Client: My target is large ribosomal subunit protein eL31A from Saccharomyces cerevisiae, with this sequence: AGLKDVVTREYTINLHKRLHGVSFKKRAPRAVKEIKKFAKLHMGTDDVRLAPELNQAIWKRGVKGVEYRLRLRISRKRNEEEDAKNPLFSYVEPVLVASAKGLQTVVVEEDA

The starting design is an 82-residue minibinder: SEALEDMIEVLESFADIFGVPPSELERLKEIVEELSDKDLDALIDYLMGGEEPKNISMSDEKVRRELLRVVRELVRKYRASQ

Here is the predicted structure of the unmutated complex.
Amino acid sequence: AGLKDVVTREYTINLHKRLHGVSFKKRAPRAVKEIKKFAKLHMGTDDVRLAPELNQAIWKRGVKGVEYRLRLRISRKRNEEEDAKNPLFSYVEPVLVASAKGLQTVVVEEDA
Amino acid sequence: SEALEDMIEVLESFADIFGVPPSELERLKEIVEELSDKDLDALIDYLMGGEEPKNISMSDEKVRRELLRVVRELVRKYRASQ
């Protein structure tokens, strides 16, 4: 793992279009799946972990549906486990904002 | 299958929220792989607020009872959190 292996960025994910056509009872698990795919795409890690706060936010609405847009803080970190299959993992946190509409991707933190 | 992928996401999410140990989570994933898409959809419906399904088919009755015990516990916790 190089110096740029560890990075933190904020993104806005558009769940409205990603969940198009998905039945109400399946939107929460699909939102989780879509967020993991989004993090995998942008951070390049197969190991994606969601903060409990993000899971709670997604599942709080249940069958009422998931928020259309979410602001996410995604951190790529080194896997400290010995014999780890994946040297890096991504950690996804919710960012509380009044509206995620129009927000751009930003780099929050880059270590060394 | 799509139903299996959906179930795995539910299990992973509930394990994170309600504190299921990783080894128990992995065992649950193995157990649900045996289930038909019909049974998986019925369990997802139950977890999401529906009625408990009557006819979950599994080859090992002990494993089926273990699965239902865990699912009922997760349902109870999820509904209490709503």

What does the site look like?

Consultant: It is mostly helical. The target's basic Lys25, Lys26, Arg30, Lys33 and Lys36 accompany nonpolar Pro29 and Val32, and a second stretch supplies Leu50, Pro52, Asn55 and Trp59. All structures and effects on binding here are computed rather than measured.

Client: In which direction does D16Q, in the binder's first helix, shift affinity?

Consultant: Upward; predicted affinity rises. Asp16 only hydrogen-bonds to target Asn55. Gln16 keeps that bond, adds one to the backbone of target Leu50 and rests against Pro52, probably thanks to its longer reach and an amide that can donate hydrogen bonds. This variant becomes the current lead.

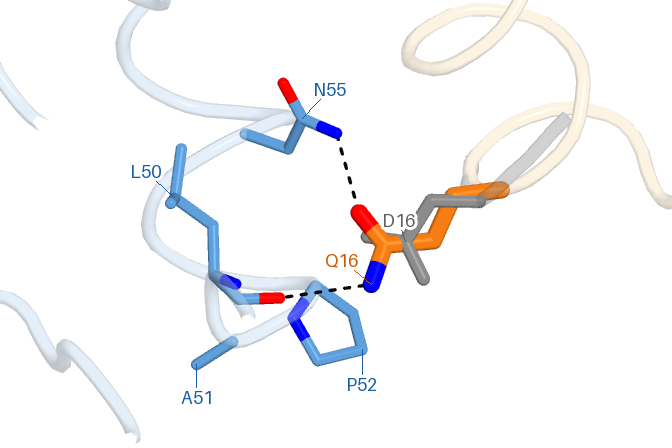
D16Q is shown with the old side chain gray, the new one orange, and target Leu50, Ala51, Pro52 and Asn55 blue. Throughout, dashed lines are the polar contacts of just the one model drawn; the text counts only contacts that most of the models share.

Client: Is it true that V10L, F14L and Q16V together leave binding unaffected?

Consultant: No, predicted binding drops sharply. In the current lead's first helix, Val10 touches target Pro29 and Trp59, Phe14 also meets Trp59, and Gln16 bonds to Leu50 and Asn55. Valine cannot form those side-chain bonds, but the variant has no reliable placement, and no single edit can be blamed.

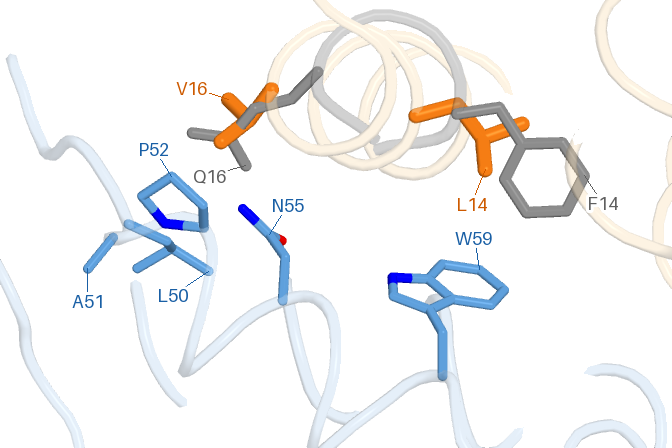
Q16V and F14L appear with target Leu50, Pro52, Asn55 and Trp59.

Client: Is the variant with Q16D, N55F and K77R predicted to strengthen or weaken binding?

Consultant: It is predicted to weaken it. Asp16 still meets target Pro52 and Asn55 but gives up the Leu50 backbone bond. The binder's own positions 55, in a loop, and 77, in helix 4, make no lasting target contact before or after, so Q16D is the likeliest cause.

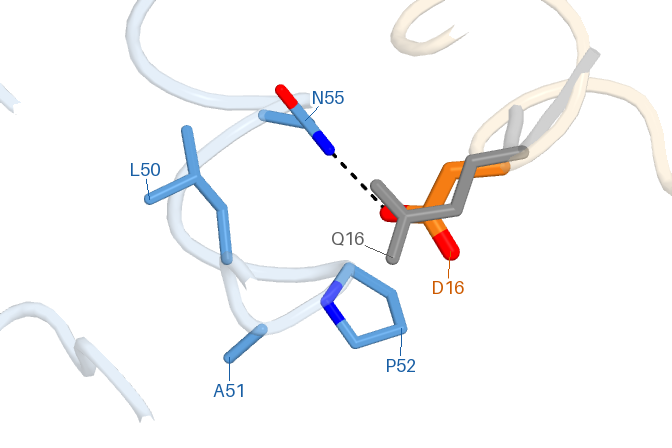
Q16D is drawn beside target Leu50, Ala51, Pro52 and Asn55.

Client: Does S13W with D41E leave binding unchanged?

Consultant: No, computed binding falls steeply. Binder Ser13 hydrogen-bonds to target Asn55 and Trp59, while Asp41 in helix 3 pairs with target Lys26. Tryptophan may be too bulky for the serine's place, but the variant cannot be positioned with confidence, so that remains a guess.

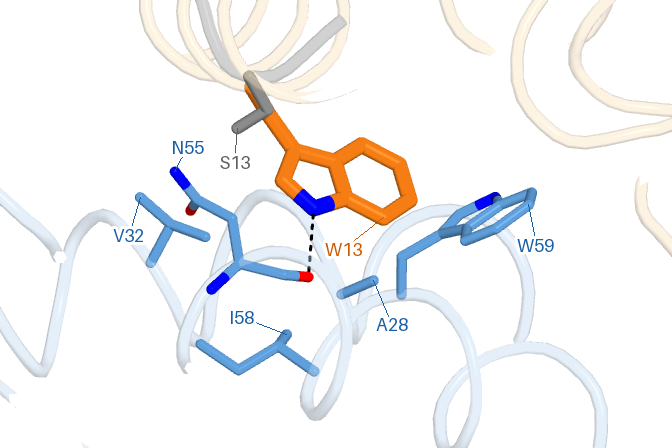
S13W is shown among target Ala28, Val32, Asn55, Ile58 and Trp59.

Client: After D6L, V10I and I17M, all in helix 1, does the binder bind more or less avidly?

Consultant: More avidly, the predictions suggest. Position 6 trades salt bridges with target Lys26 and Arg30 for packing against both and Pro29, plausibly because their hydrocarbon portions suit leucine. Ile10 keeps target Pro29 but leaves Trp59, while Met17 keeps Trp59 but leaves Asn55 and Gln56. The gain belongs to the set, and all three enter the current lead.

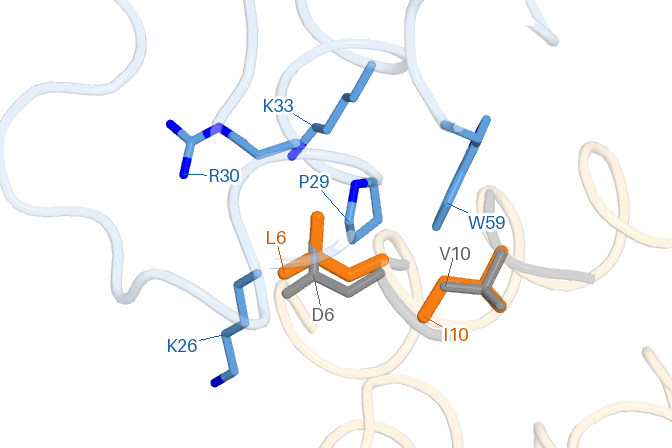
D6L and V10I appear with target Lys26, Pro29, Arg30, Lys33 and Trp59.

Client: Which way does E9W shift affinity?

Consultant: Downward, by a large predicted margin. Glu9 in helix 1 lies against target Val32, Lys33 and Lys36 and forms a salt bridge with Lys36. Tryptophan removes the charge and may not fit there, though no dependable pose emerges to show it.

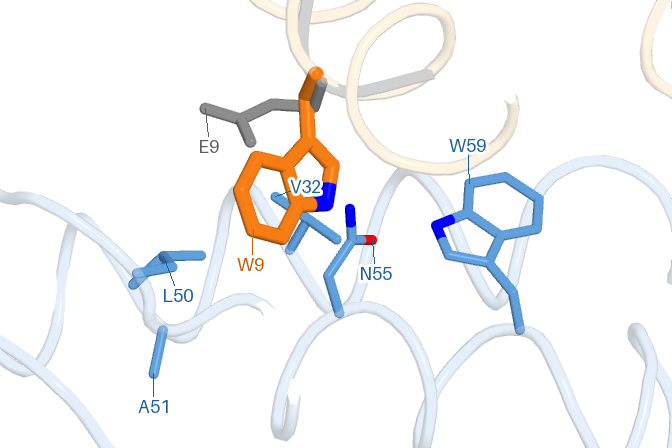
E9W is shown with the old binder laid onto the new pose, near target Val32, Leu50, Asn55 and Trp59.

Client: Is it true that F14V would leave binding unaffected?

Consultant: No, binding is expected to drop greatly. Binder Phe14 leans on target Trp59, whereas Val14 makes no stable target contact. Binder Gln82 also loses its bond to the Trp59 backbone. The aromatic ring seems to provide reach that a short, branched side chain lacks.

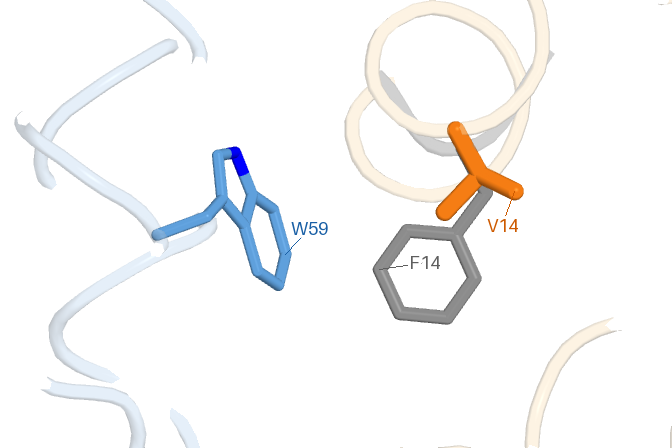
F14V is drawn with target Trp59.

Client: Is Q16D on its own predicted to strengthen or weaken binding?

Consultant: It is predicted to weaken it. Asp16 retains target Pro52 and the Asn55 hydrogen bond but loses the Leu50 backbone, and binder Ser13 stops bonding to Asn55. This edit alone is therefore enough for a setback.

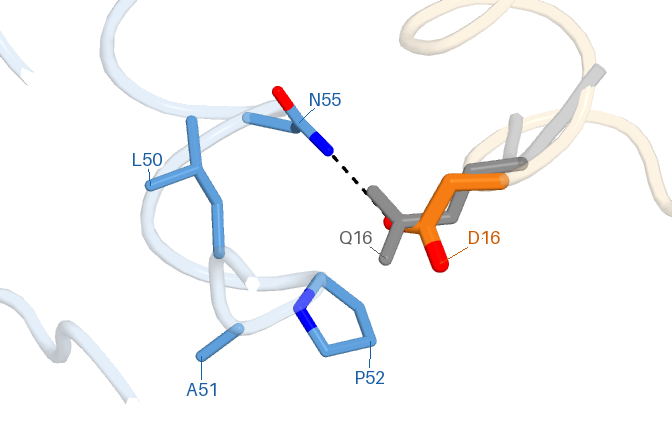
Q16D appears alongside target Leu50, Ala51, Pro52 and Asn55.

Client: Does I10V leave binding unchanged?

Consultant: No, modelled binding goes down. Ile10 touches target Pro29, while Val10 touches both Pro29 and Trp59, so the local contacts do not explain the result. Elsewhere, binder Asp45 loses its salt bridge to target Lys25. Isoleucine stays.

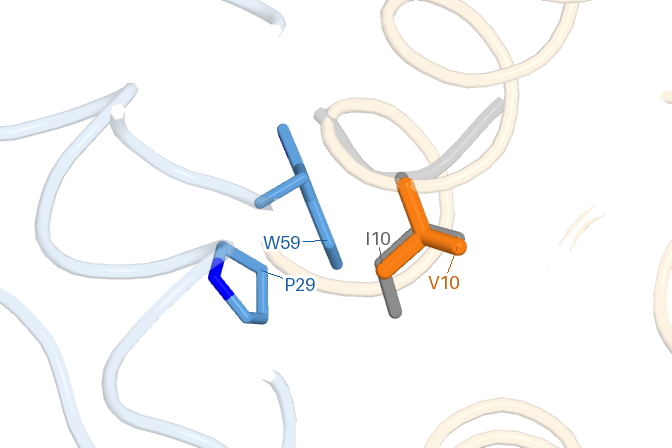
I10V is shown with target Pro29 and Trp59.

Client: After E9I and E24R, is binding more or less avid?

Consultant: More avid, according to the predictions. Ile9 gives up glutamate's salt bridge with target Lys36, keeps Val32 and Lys33, and adds Pro29. A moderately sized hydrophobe appears to suit this largely nonpolar patch. Binder position 24, in helix 2, has no regular target contact either way, although its contribution cannot be excluded. Both edits join the current lead.

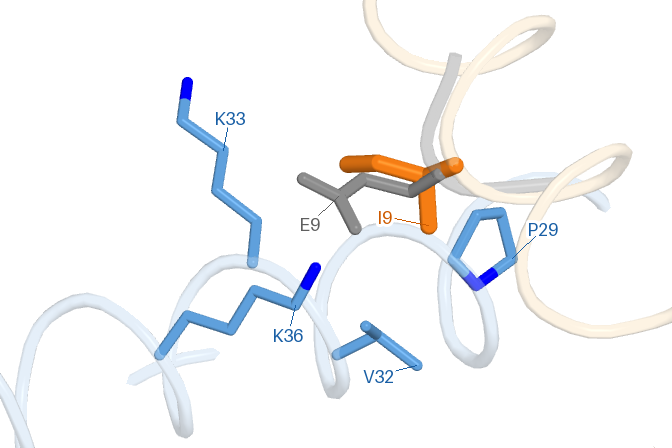
E9I is drawn with target Pro29, Val32, Lys33 and Lys36.

Client: In which direction does I9D move affinity?

Consultant: Downward; predicted affinity drops a long way. Ile9 sits against target Pro29, Val32 and Lys33, whereas Asp9 only grazes Pro29, Lys33 and Lys36. Binder Ser13 also loses its hydrogen bond to target Trp59, and binder Asp45 its bridge to Lys25. Aspartate probably offers neither isoleucine's nonpolar surface nor glutamate's reach.

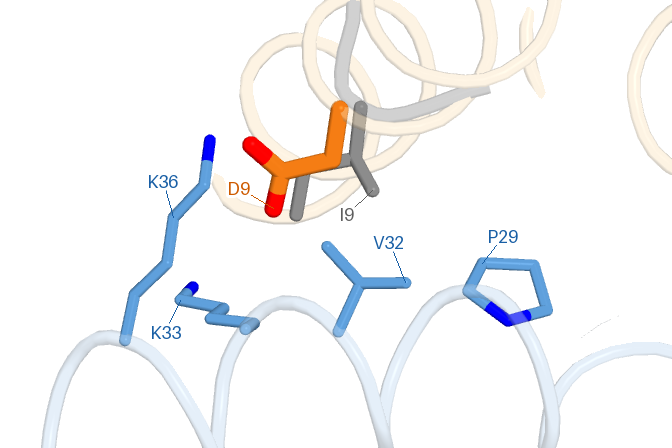
I9D appears beside target Pro29, Val32, Lys33 and Lys36.

Client: Is it true that L28A would leave binding unaffected?

Consultant: Yes, predicted binding is essentially unaffected. Neither leucine nor alanine at this helix 2 position steadily engages the target. Binder Glu12 loses its salt bridge with target Lys36 at little apparent cost. The current lead keeps Leu28.

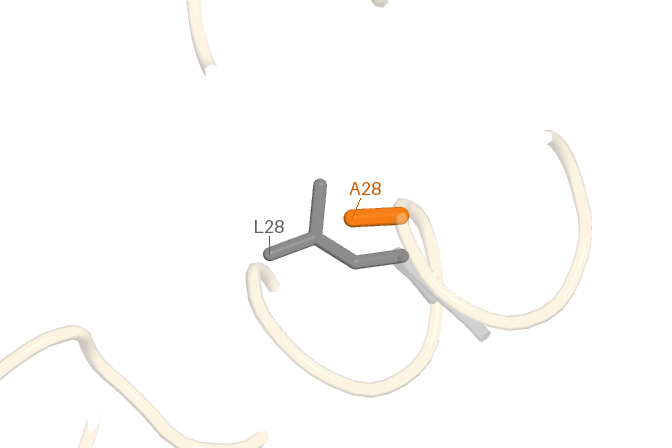
L28A is shown with no target residue close enough to draw.

Client: With Ile9 and Arg24 in place, is Q16D predicted to strengthen or weaken binding?

Consultant: It is predicted to weaken it. Asp16 keeps only the hydrogen bond to target Asn55, losing glutamine's packing and its bond to Leu50. The preference for glutamine thus holds across different backgrounds.

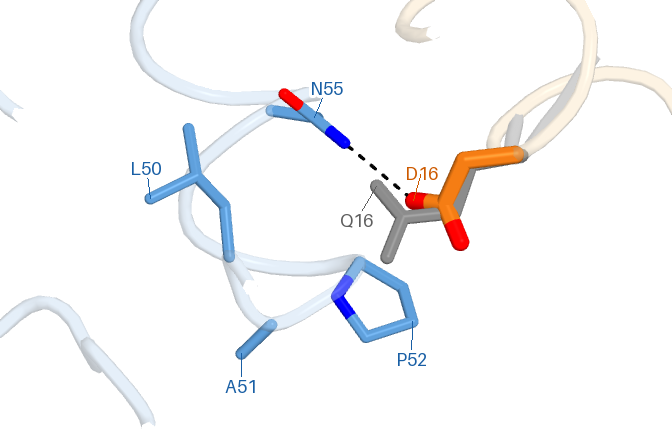
Q16D is shown near target Leu50, Ala51, Pro52 and Asn55.

Client: Do S59L and V63A leave binding unchanged?

Consultant: Yes, computed binding is about the same. Binder positions 59, in a loop, and 63, in helix 4, have no persistent target contact in either form. Binder Met48 picks up a contact with the target's own Val63, without evident benefit. Neither edit is kept.

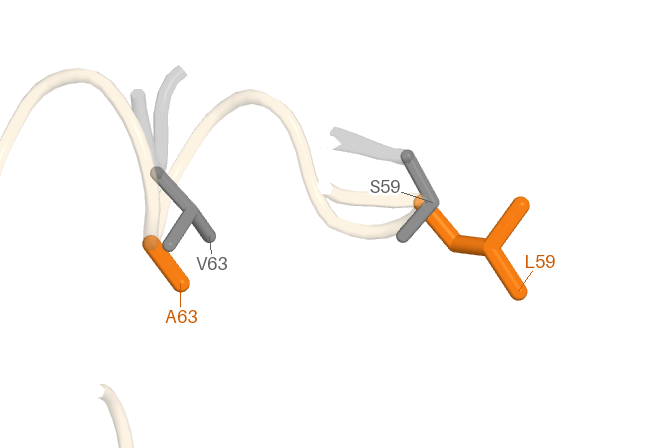
S59L and V63A are shown with no target residue near enough to include.

Client: After D41E, does the binder hold the target more or less avidly?

Consultant: Slightly more avidly, by prediction. Both side chains form a salt bridge from helix 3 to target Lys26, so the contacts do not distinguish them, though the extra methylene may ease the pairing. Glu41 enters the current lead, and this result points to S13W as the trouble in the earlier pair.

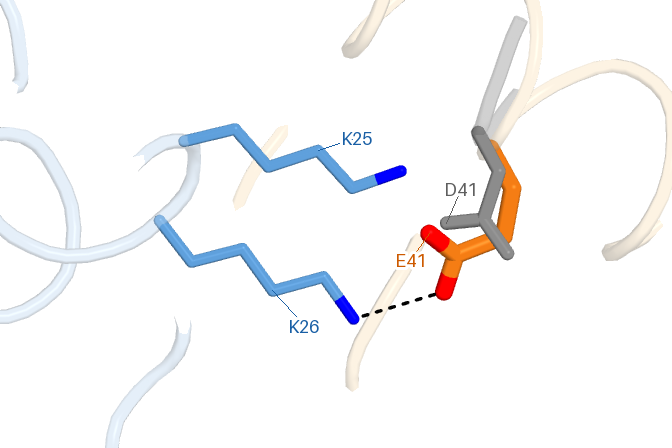
D41E is drawn with target Lys25 and Lys26.

Client: Which way do F14I and Q82M together shift affinity?

Consultant: Downward; predicted affinity drops heavily. Ile14 loses phenylalanine's contact with target Trp59. At the binder's C-terminus, Met82 touches target Val63 in place of glutamine's hydrogen bonds to the Trp59 and Gly62 backbone. Either loss could matter, and the first echoes F14V.

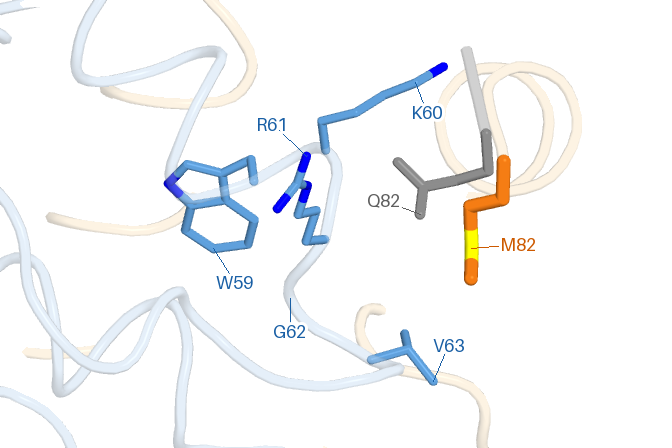
Q82M appears with target Trp59, Lys60, Arg61, Gly62 and Val63.

Client: Which design is best overall?

Consultant: The one carrying D6L, E9I, V10I, D16Q, I17M, E24R and D41E, which is predicted to bind far better than the start, with a confidently modelled interface: SEALELMIIILESFAQMFGVPPSRLERLKEIVEELSDKDLEALIDYLMGGEEPKNISMSDEKVRRELLRVVRELVRKYRASQ

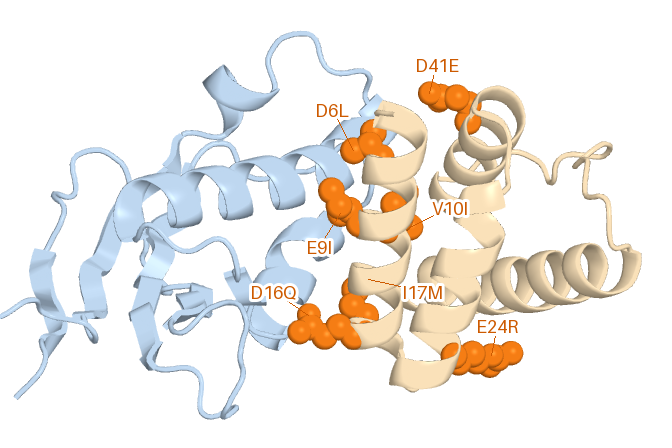
The whole final complex shows the target pale blue and the binder pale orange, with side chains that differ from the start as orange spheres.

Client: So what does this target want from a binder?

Consultant: The predictions favor an interface carried mainly by helix 1, with medium-sized hydrophobes, Leu6, Ile9 and Ile10, around target Pro29 despite the basic residues nearby. Around target Trp59 they favor aromatic Phe14 and small, hydrogen-bonding Ser13, accompanied by binder Met17, Met48 and Tyr78. Binder Gln16 offers a long, neutral amide to target Leu50 and Asn55, and binder Gln82 bonds to the backbone of Trp59 and Gly62. Binder glutamates 2, 5, 12 and 41 pair with target Arg30, Lys33, Lys36 and Lys26, respectively.

In the binder, the predictions disfavor aspartate at 9 or 16, tryptophan at 9 and probably 13, valine at 10, and smaller aliphatic replacements for Phe14.